Biochemist: The target is an AMP-binding protein from Paracoccus, or possibly one domain of it: MQARVGALAHALTQDYGITEGDRVLVQSANCLQMLETMFACWRIGAVWVPANFRLSPDDLAYLAQSSGAKAIFCGAQFPDHAAACAVHIPAIIPIGVSPLGPDHDALIARNMGRMPPEAAMARDDPA

The starting binder is a nanobody: DVQLVESGGGLVQPGGSLRLSCAASESDFSEYLMAWYRQGPGEQRELVAVIFPGGRTNYADSVKGRFTISRDNAKNMVYLLMSNLRPEDTAVYYCNRHTNAPWGQGTQVTVSS

Predicted complex (target, then binder):
Amino acid sequence: MQARVGALAHALTQDYGITEGDRVLVQSANCLQMLETMFACWRIGAVWVPANFRLSPDDLAYLAQSSGAKAIFCGAQFPDHAAACAVHIPAIIPIGVSPLGPDHDALIARNMGRMPPEAAMARDDPA
Amino acid sequence: DVQLVESGGGLVQPGGSLRLSCAASESDFSEYLMAWYRQGPGEQRELVAVIFPGGRTNYADSVKGRFTISRDNAKNMVYLLMSNLRPEDTAVYYCNRHTNAPWGQGTQVTVSS
Repeated sequence: MQARVGALAHALTQDYGITEGDRVLVQSANCLQMLETMFACWRIGAVWVPANFRLSPDDLAYLAQSSGAKAIFCGAQFPDHAAACAVHIPAIIPIGVSPLGPDHDALIARNMGRMPPEAAMARDDPA
Repeated sequence: DVQLVESGGGLVQPGGSLRLSCAASESDFSEYLMAWYRQGPGEQRELVAVIFPGGRTNYADSVKGRFTISRDNAKNMVYLLMSNLRPEDTAVYYCNRHTNAPWGQGTQVTVSS
């Protein structure tokens, strides 16, 4: 378990108001943190939506607006992308230490040991 | 635990300027993205400008070049300098951290000749 996944899922619900069915964009290079965002979304019934990391800031902002996503995890190396999306998405969460705000690890640390409201996880494992 | 107090609104003529202020009570203010929103009569609340903890900014297209958001992390303050105001800027203006935090009372801006 993912005590880290539980903490991240709690942060999504409590700090960002993410509920079942809400879409969460993820724009980052593949990494362990990206997988944690996927499992956290699954835990609370949110829809995990990976974005092509090669999109320009304007293209990503268009996707953010058109998808109706409620949050985005954005790699800390992509501050222009985060800034472009911020006018459309209420929640911007950096992956990695960043001047953009509390990052994914900081949210986990603040919520360690906390649990989100119970949510159904899909029983159809993708493995 | 977050309290936000907006001020600086008022009646102003088209082409005029106003500076809105937002005082935040939260001790970790400097860690969050802050934003200004506005809600006109009969309209939904809309985002106007954002400022990141590090000072990077962005704006809605409708206010680019006319509005400037800034922050003073030492004083837990966010500002919105509005220039070249037009009647369509008439709204109640709210600040909020770009998270699930309670709204303040807002400050009314009225642009009328």

Where do they meet?

Structural biologist: The binder's CDR2 covers the target's helix around Ala83 and loop around Leu100. CDR1 reaches target Arg110, and CDR3 lies by target Tyr16 and Pro90. Numbering is sequential along each chain, with no antibody scheme. Every structure and binding outcome here is computed rather than measured.

Biochemist: Call the best design so far the reference. How would binding shift with histidine in place of Glu31 and alanine in place of Val50?

Structural biologist: It would likely weaken sharply. Glu31 forms a salt bridge with target Arg110, and Val50 rests against target Ala86. The variant has no reliable pose, so lost charge and lost packing are both just suspects.

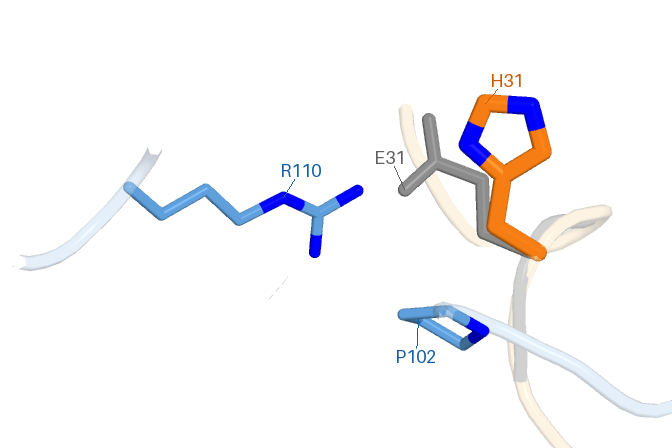
Histidine (orange) in place of Glu31 (gray), overlaid on the earlier pose, with target Pro102 and Arg110 (blue). These views use one predicted model apiece and draw its polar contacts as dashes; only those that persist from model to model count as bonds in the text.

Biochemist: What do leucine in place of Asn58 and methionine in place of Tyr59 do to affinity?

Structural biologist: They greatly reduce predicted affinity. Asn58 hydrogen-bonds to the backbone of target Ala83, while Tyr59 only grazes target Val87. Leucine's side chain cannot make that bond, a plausible cause, though the variant's placement is uncertain.

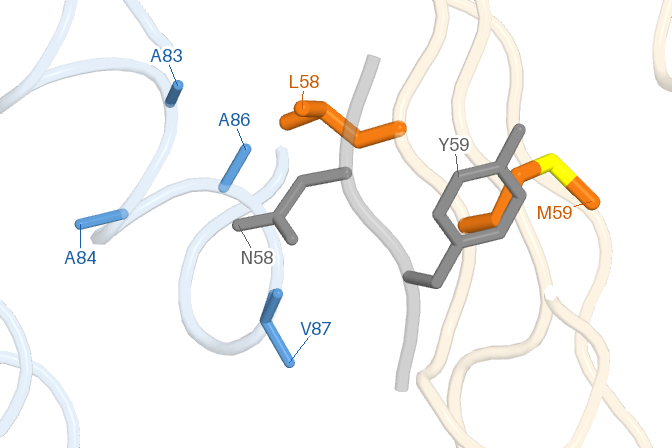
Leucine and methionine in place of Asn58 and Tyr59, with target Ala83 and Val87.

Biochemist: With glutamine in place of Asp28 and alanine in place of Val50, does the binder hold on as well?

Structural biologist: No, it is predicted to hold far less well, with no dependable pose. Asp28 has no steady target contact. Both variants with Ala50 fare badly, hinting that valine's bulk against target Ala86 matters.

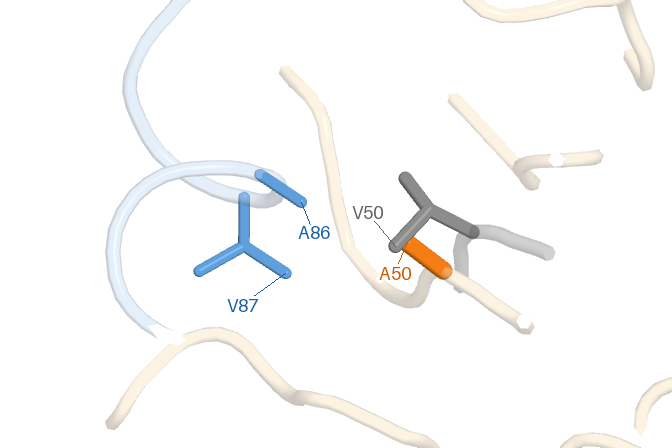
Alanine in place of Val50, with target Ala86 and Val87.

Biochemist: Suppose there is isoleucine in place of both Glu31 and Leu33. What happens?

Structural biologist: Predicted binding decreases steeply. Isoleucine cannot keep the salt bridge to target Arg110, and it branches earlier than Leu33, which brushes target Ala86 and Ile92. The pose is unresolved, and either mutation could be responsible.

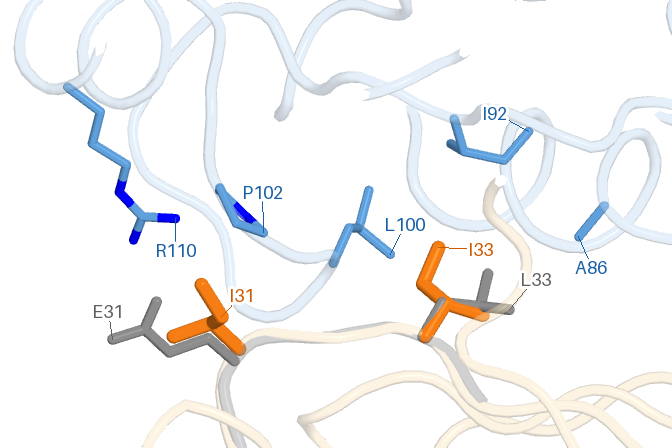
Isoleucine in place of Glu31 and Leu33, overlaid on the earlier pose, with target Ala86, Ile92 and Arg110.

Biochemist: How would binding shift with aspartate in place of Glu31 and alanine in place of Tyr59?

Structural biologist: It would probably strengthen, and this becomes the reference. The shorter acid keeps the bridge to target Arg110 and adds packing against Pro102. Ala59, like the tyrosine, only skims target Val87. The new packing may help, but neither mutation is isolated.

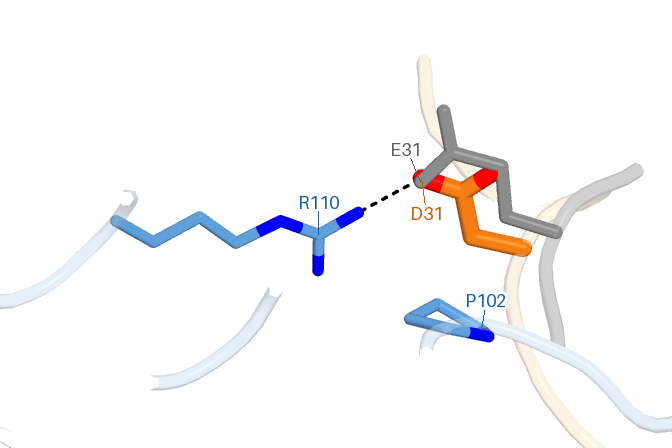
Aspartate in place of Glu31, with target Pro102 and Arg110.

Biochemist: What do serine in place of Phe52 and leucine in place of Gly54 do to affinity?

Structural biologist: They sharply reduce computed affinity and leave no trustworthy pose. Phe52 nestles among target Ala82, Ala83, Ala86, Ile92 and Leu100, a hydrophobic patch that small, polar serine would hardly fill. Gly54's backbone hydrogen bond with target Pro99 could also be disturbed.

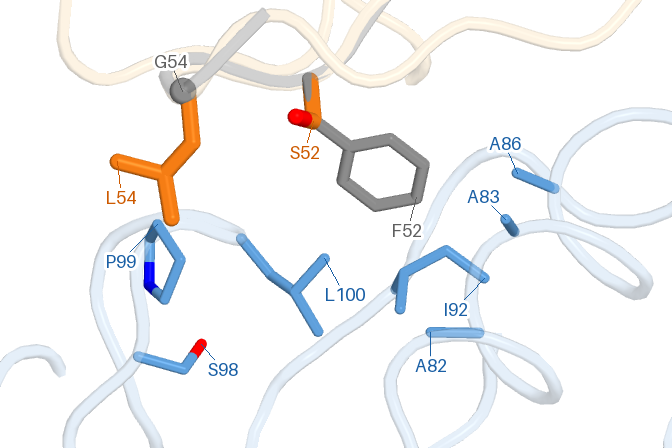
Serine and leucine in place of Phe52 and Gly54, overlaid on the earlier pose, with target Ala86, Pro99 and Leu100.

Biochemist: Does the binder hold on as well with valine in place of Asp31 and aspartate in place of Asn100?

Structural biologist: No, its predicted hold is much weaker, and its position unclear. Valine cannot pair with target Arg110. Asn100 shares a backbone hydrogen bond with target Asp15, so an acid there might also be repelled.

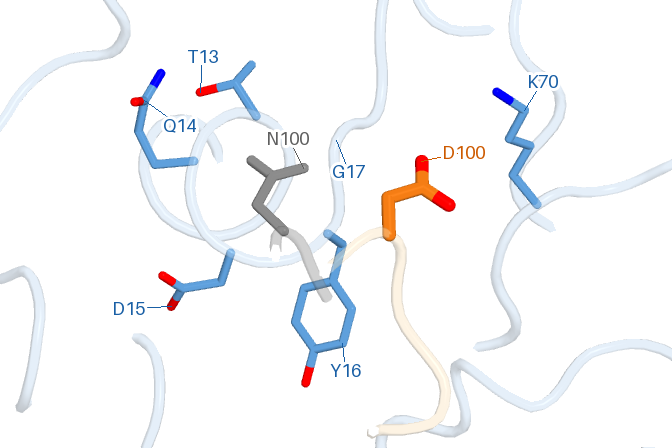
Aspartate in place of Asn100, overlaid on the earlier pose, with target Asp15, Tyr16 and Gly17.

Biochemist: Take tryptophan in place of Phe52 and valine in place of Arg56. What happens?

Structural biologist: Expected binding falls heavily, and no convincing pose emerges. Tryptophan may crowd Phe52's niche, while valine cannot reproduce Arg56's salt bridge with target Asp80.

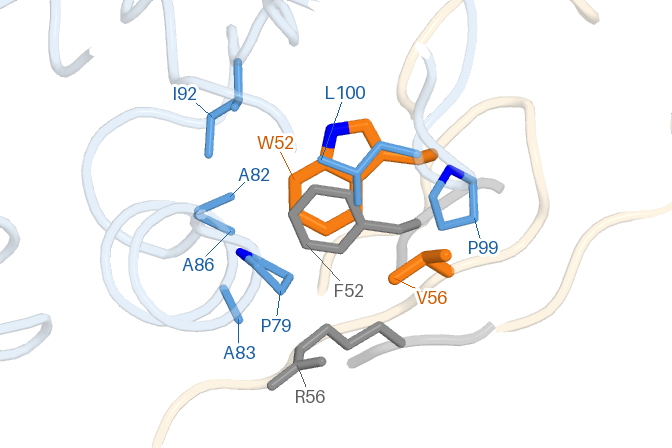
Tryptophan and valine in place of Phe52 and Arg56, with target Pro79, Ala83 and Leu100.

Biochemist: How would binding shift with just leucine in place of Gly54?

Structural biologist: It would probably strengthen, and Leu54 joins the reference. It lies against target Pro99, Leu100 and Gly101, and its backbone hydrogen bond moves from Pro99 to Leu100. Covering this loop plausibly helps, though neighbouring contacts also shift. That points to Ser52 as the problem in the earlier pair.

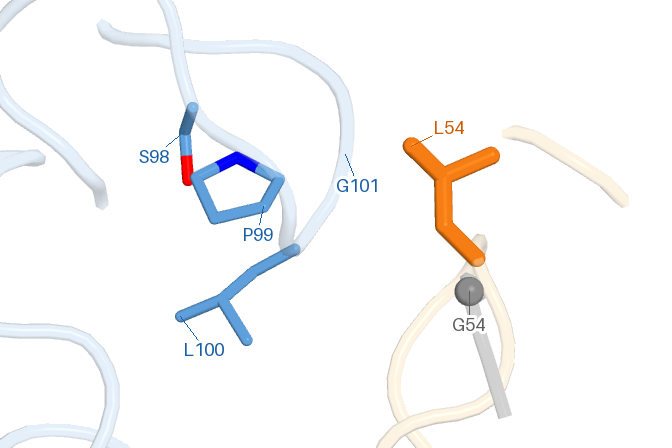
Leucine in place of Gly54, with target Pro99, Leu100 and Gly101.

Biochemist: What do glutamine in place of Leu33 and asparagine in place of Thr99 do to affinity?

Structural biologist: They greatly reduce modelled affinity. Leu33 rests on target Pro90; Gln33 instead hydrogen-bonds to the backbones of Pro90 and Ile92 and packs against Ile92. Asn99 reaches target Pro90, whereas Thr99 has no steady contact. These contacts don't explain the drop, though burying polar groups may be costly.

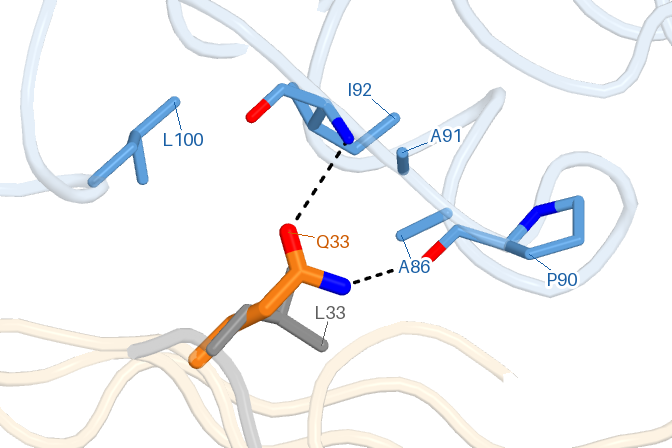
Glutamine in place of Leu33, with target Pro90 and Ile92.

Biochemist: With methionine in place of Leu33 and glutamine in place of Asn100, does the binder hold on as well?

Structural biologist: Yes, it is predicted to hold even better, and both carry forward. Met33 extends the packing from target Pro90 to Ala91 and Ile92, which may suit a flexible, nonpolar chain. Gln100 trades a hydrogen bond to target Gln14's backbone for contact with Gly17. Either could contribute.

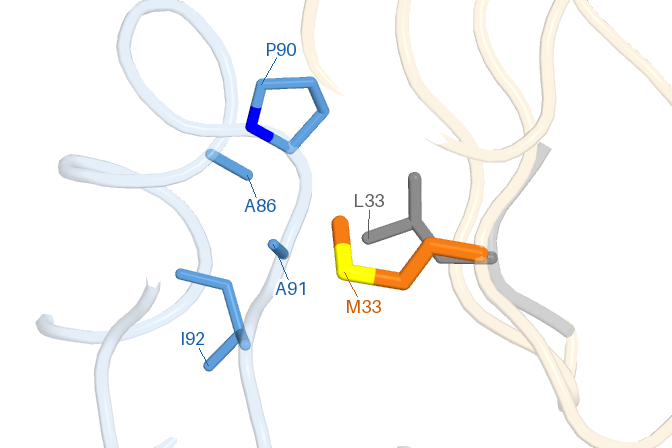
Methionine in place of Leu33, with target Pro90, Ala91 and Ile92.

Biochemist: Suppose there is isoleucine in place of Phe52 and tryptophan in place of Leu54. What happens?

Structural biologist: Predicted binding decreases sharply, without a settled pose. Isoleucine may fill the patch around target Ala86 less well than a flat ring, and tryptophan may be too bulky where Leu54 meets the target's Pro99 loop.

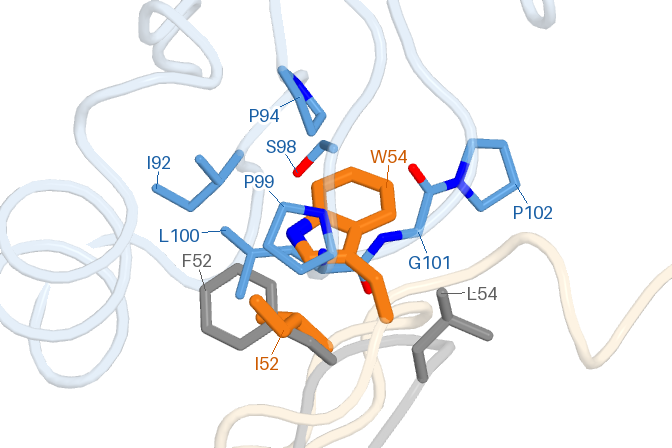
Isoleucine and tryptophan in place of Phe52 and Leu54, overlaid on the earlier pose, with target Ile92, Pro99 and Leu100.

Biochemist: How would binding shift with threonine in place of Asp28?

Structural biologist: It would probably stay about the same, so the reference stands. Asp28 only grazes target Arg110 and threonine makes no lasting contact, suggesting a peripheral position.

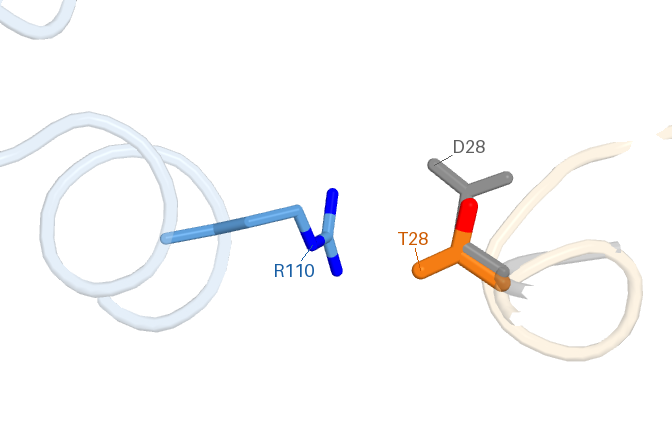
Threonine in place of Asp28, with target Arg110.

Biochemist: What do serine in place of Asp31 and proline in place of Gln100 do to affinity?

Structural biologist: They cut predicted affinity severely. Serine swaps the salt bridge with target Arg110 for a hydrogen bond and loses contact with Pro102. Proline meets target Tyr16 instead of Gly17, and binder Tyr32 lets go of target Asp15.

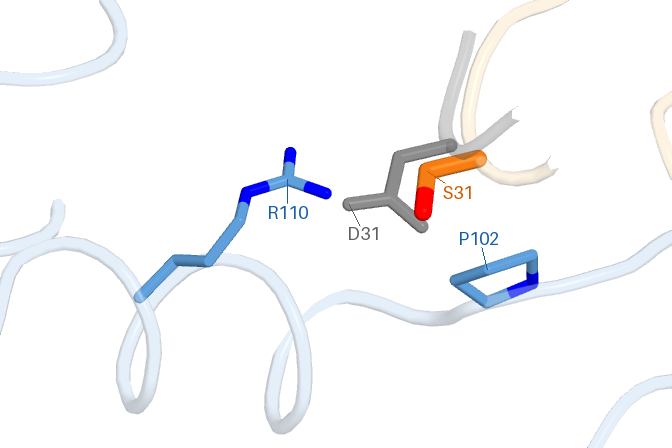
Serine in place of Asp31, with target Pro102 and Arg110.

Biochemist: Does the binder hold on as well with glycine in place of Leu54 and asparagine in place of Gln100?

Structural biologist: No, these reversions are expected to hold far less well. Asn100 still touches target Gly17, but Gly54 gives up the loop packing and makes only a backbone hydrogen bond with target Pro99. That fits leucine's earlier benefit on its own.

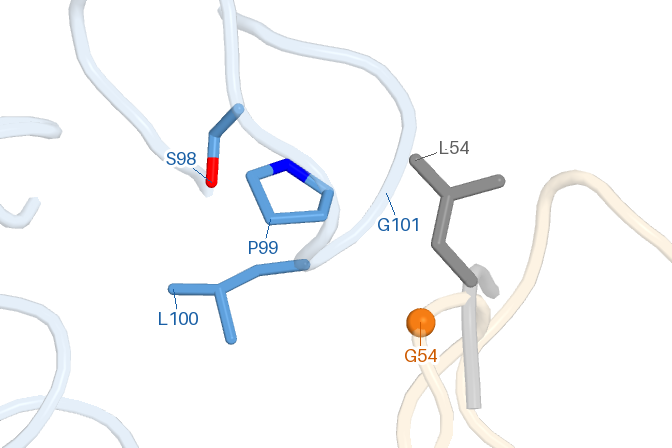
Glycine in place of Leu54, with target Pro99, Leu100 and Gly101.

Biochemist: Take proline in place of Gln100 alone. What happens?

Structural biologist: Predicted binding stays roughly put, and the reference keeps glutamine. Proline retains contact with target Gly17 and adds Tyr16. This tolerance implicates Ser31 in the earlier loss, probably through the missing charge.

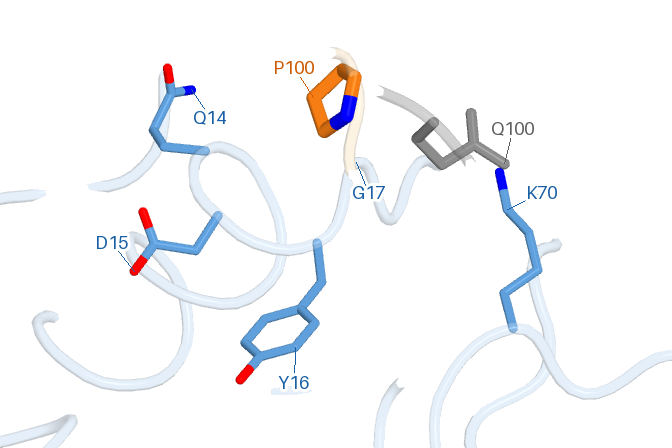
Proline in place of Gln100, with target Tyr16 and Gly17.

Biochemist: How would binding shift with lysine in place of Arg56?

Structural biologist: It would likely weaken greatly. Lysine still lies against target Ala83 and Leu100 but loses the salt bridge to Asp80. Positive charge alone seems insufficient; arginine's reach and forked guanidinium group may be needed.

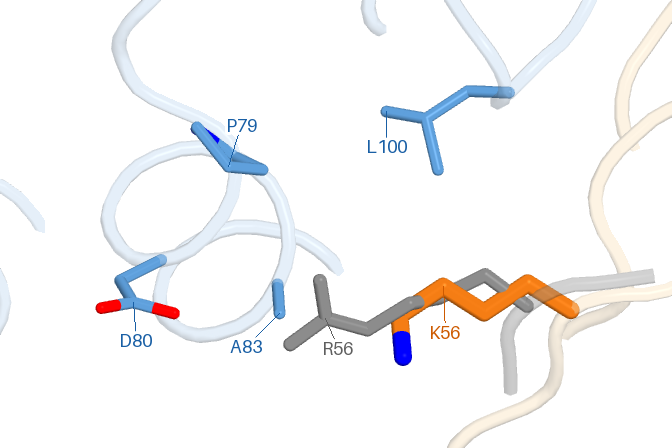
Lysine in place of Arg56, with target Asp80, Ala83 and Leu100.

Biochemist: Which design is best overall?

Structural biologist: The one carrying Asp31, Met33, Leu54, Ala59 and Gln100: DVQLVESGGGLVQPGGSLRLSCAASESDFSDYMMAWYRQGPGEQRELVAVIFPLGRTNAADSVKGRFTISRDNAKNMVYLLMSNLRPEDTAVYYCNRHTQAPWGQGTQVTVSS

It is predicted to bind far better than the start, with moderate confidence in its interface.

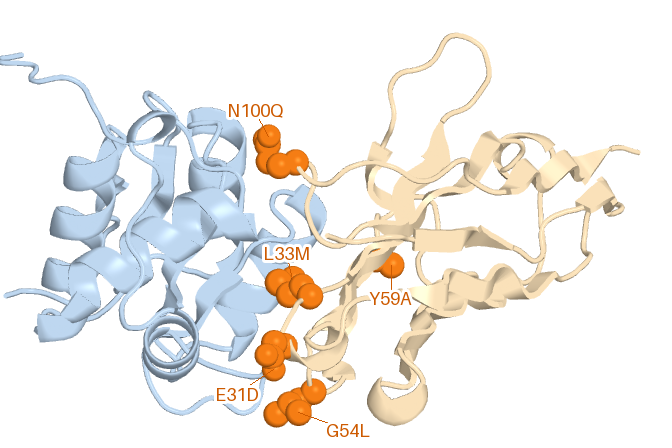
The final complex, with the target pale blue, the binder pale orange and the mutated side chains as orange spheres.

Biochemist: What does this target want from a binder?

Structural biologist: The predictions favor a hydrophobic centre: Phe52 on the target's alanine-rich helix, Val50 beside it, Leu54 over the target's Pro99 loop, and probably Met33 against target Pro90 to Ile92. Around it they favor an acid at binder position 31 for target Arg110, arginine at 56 for target Asp80, and perhaps Asn58 for target Ala83's backbone. Binder positions 28 and 100 tolerate some change.

They argue against removing the acid at 31, putting lysine at 56 or returning to glycine at 54. Replacing Phe52, shrinking Val50 and putting glutamine at 33 also look risky, though that evidence comes only from paired mutations.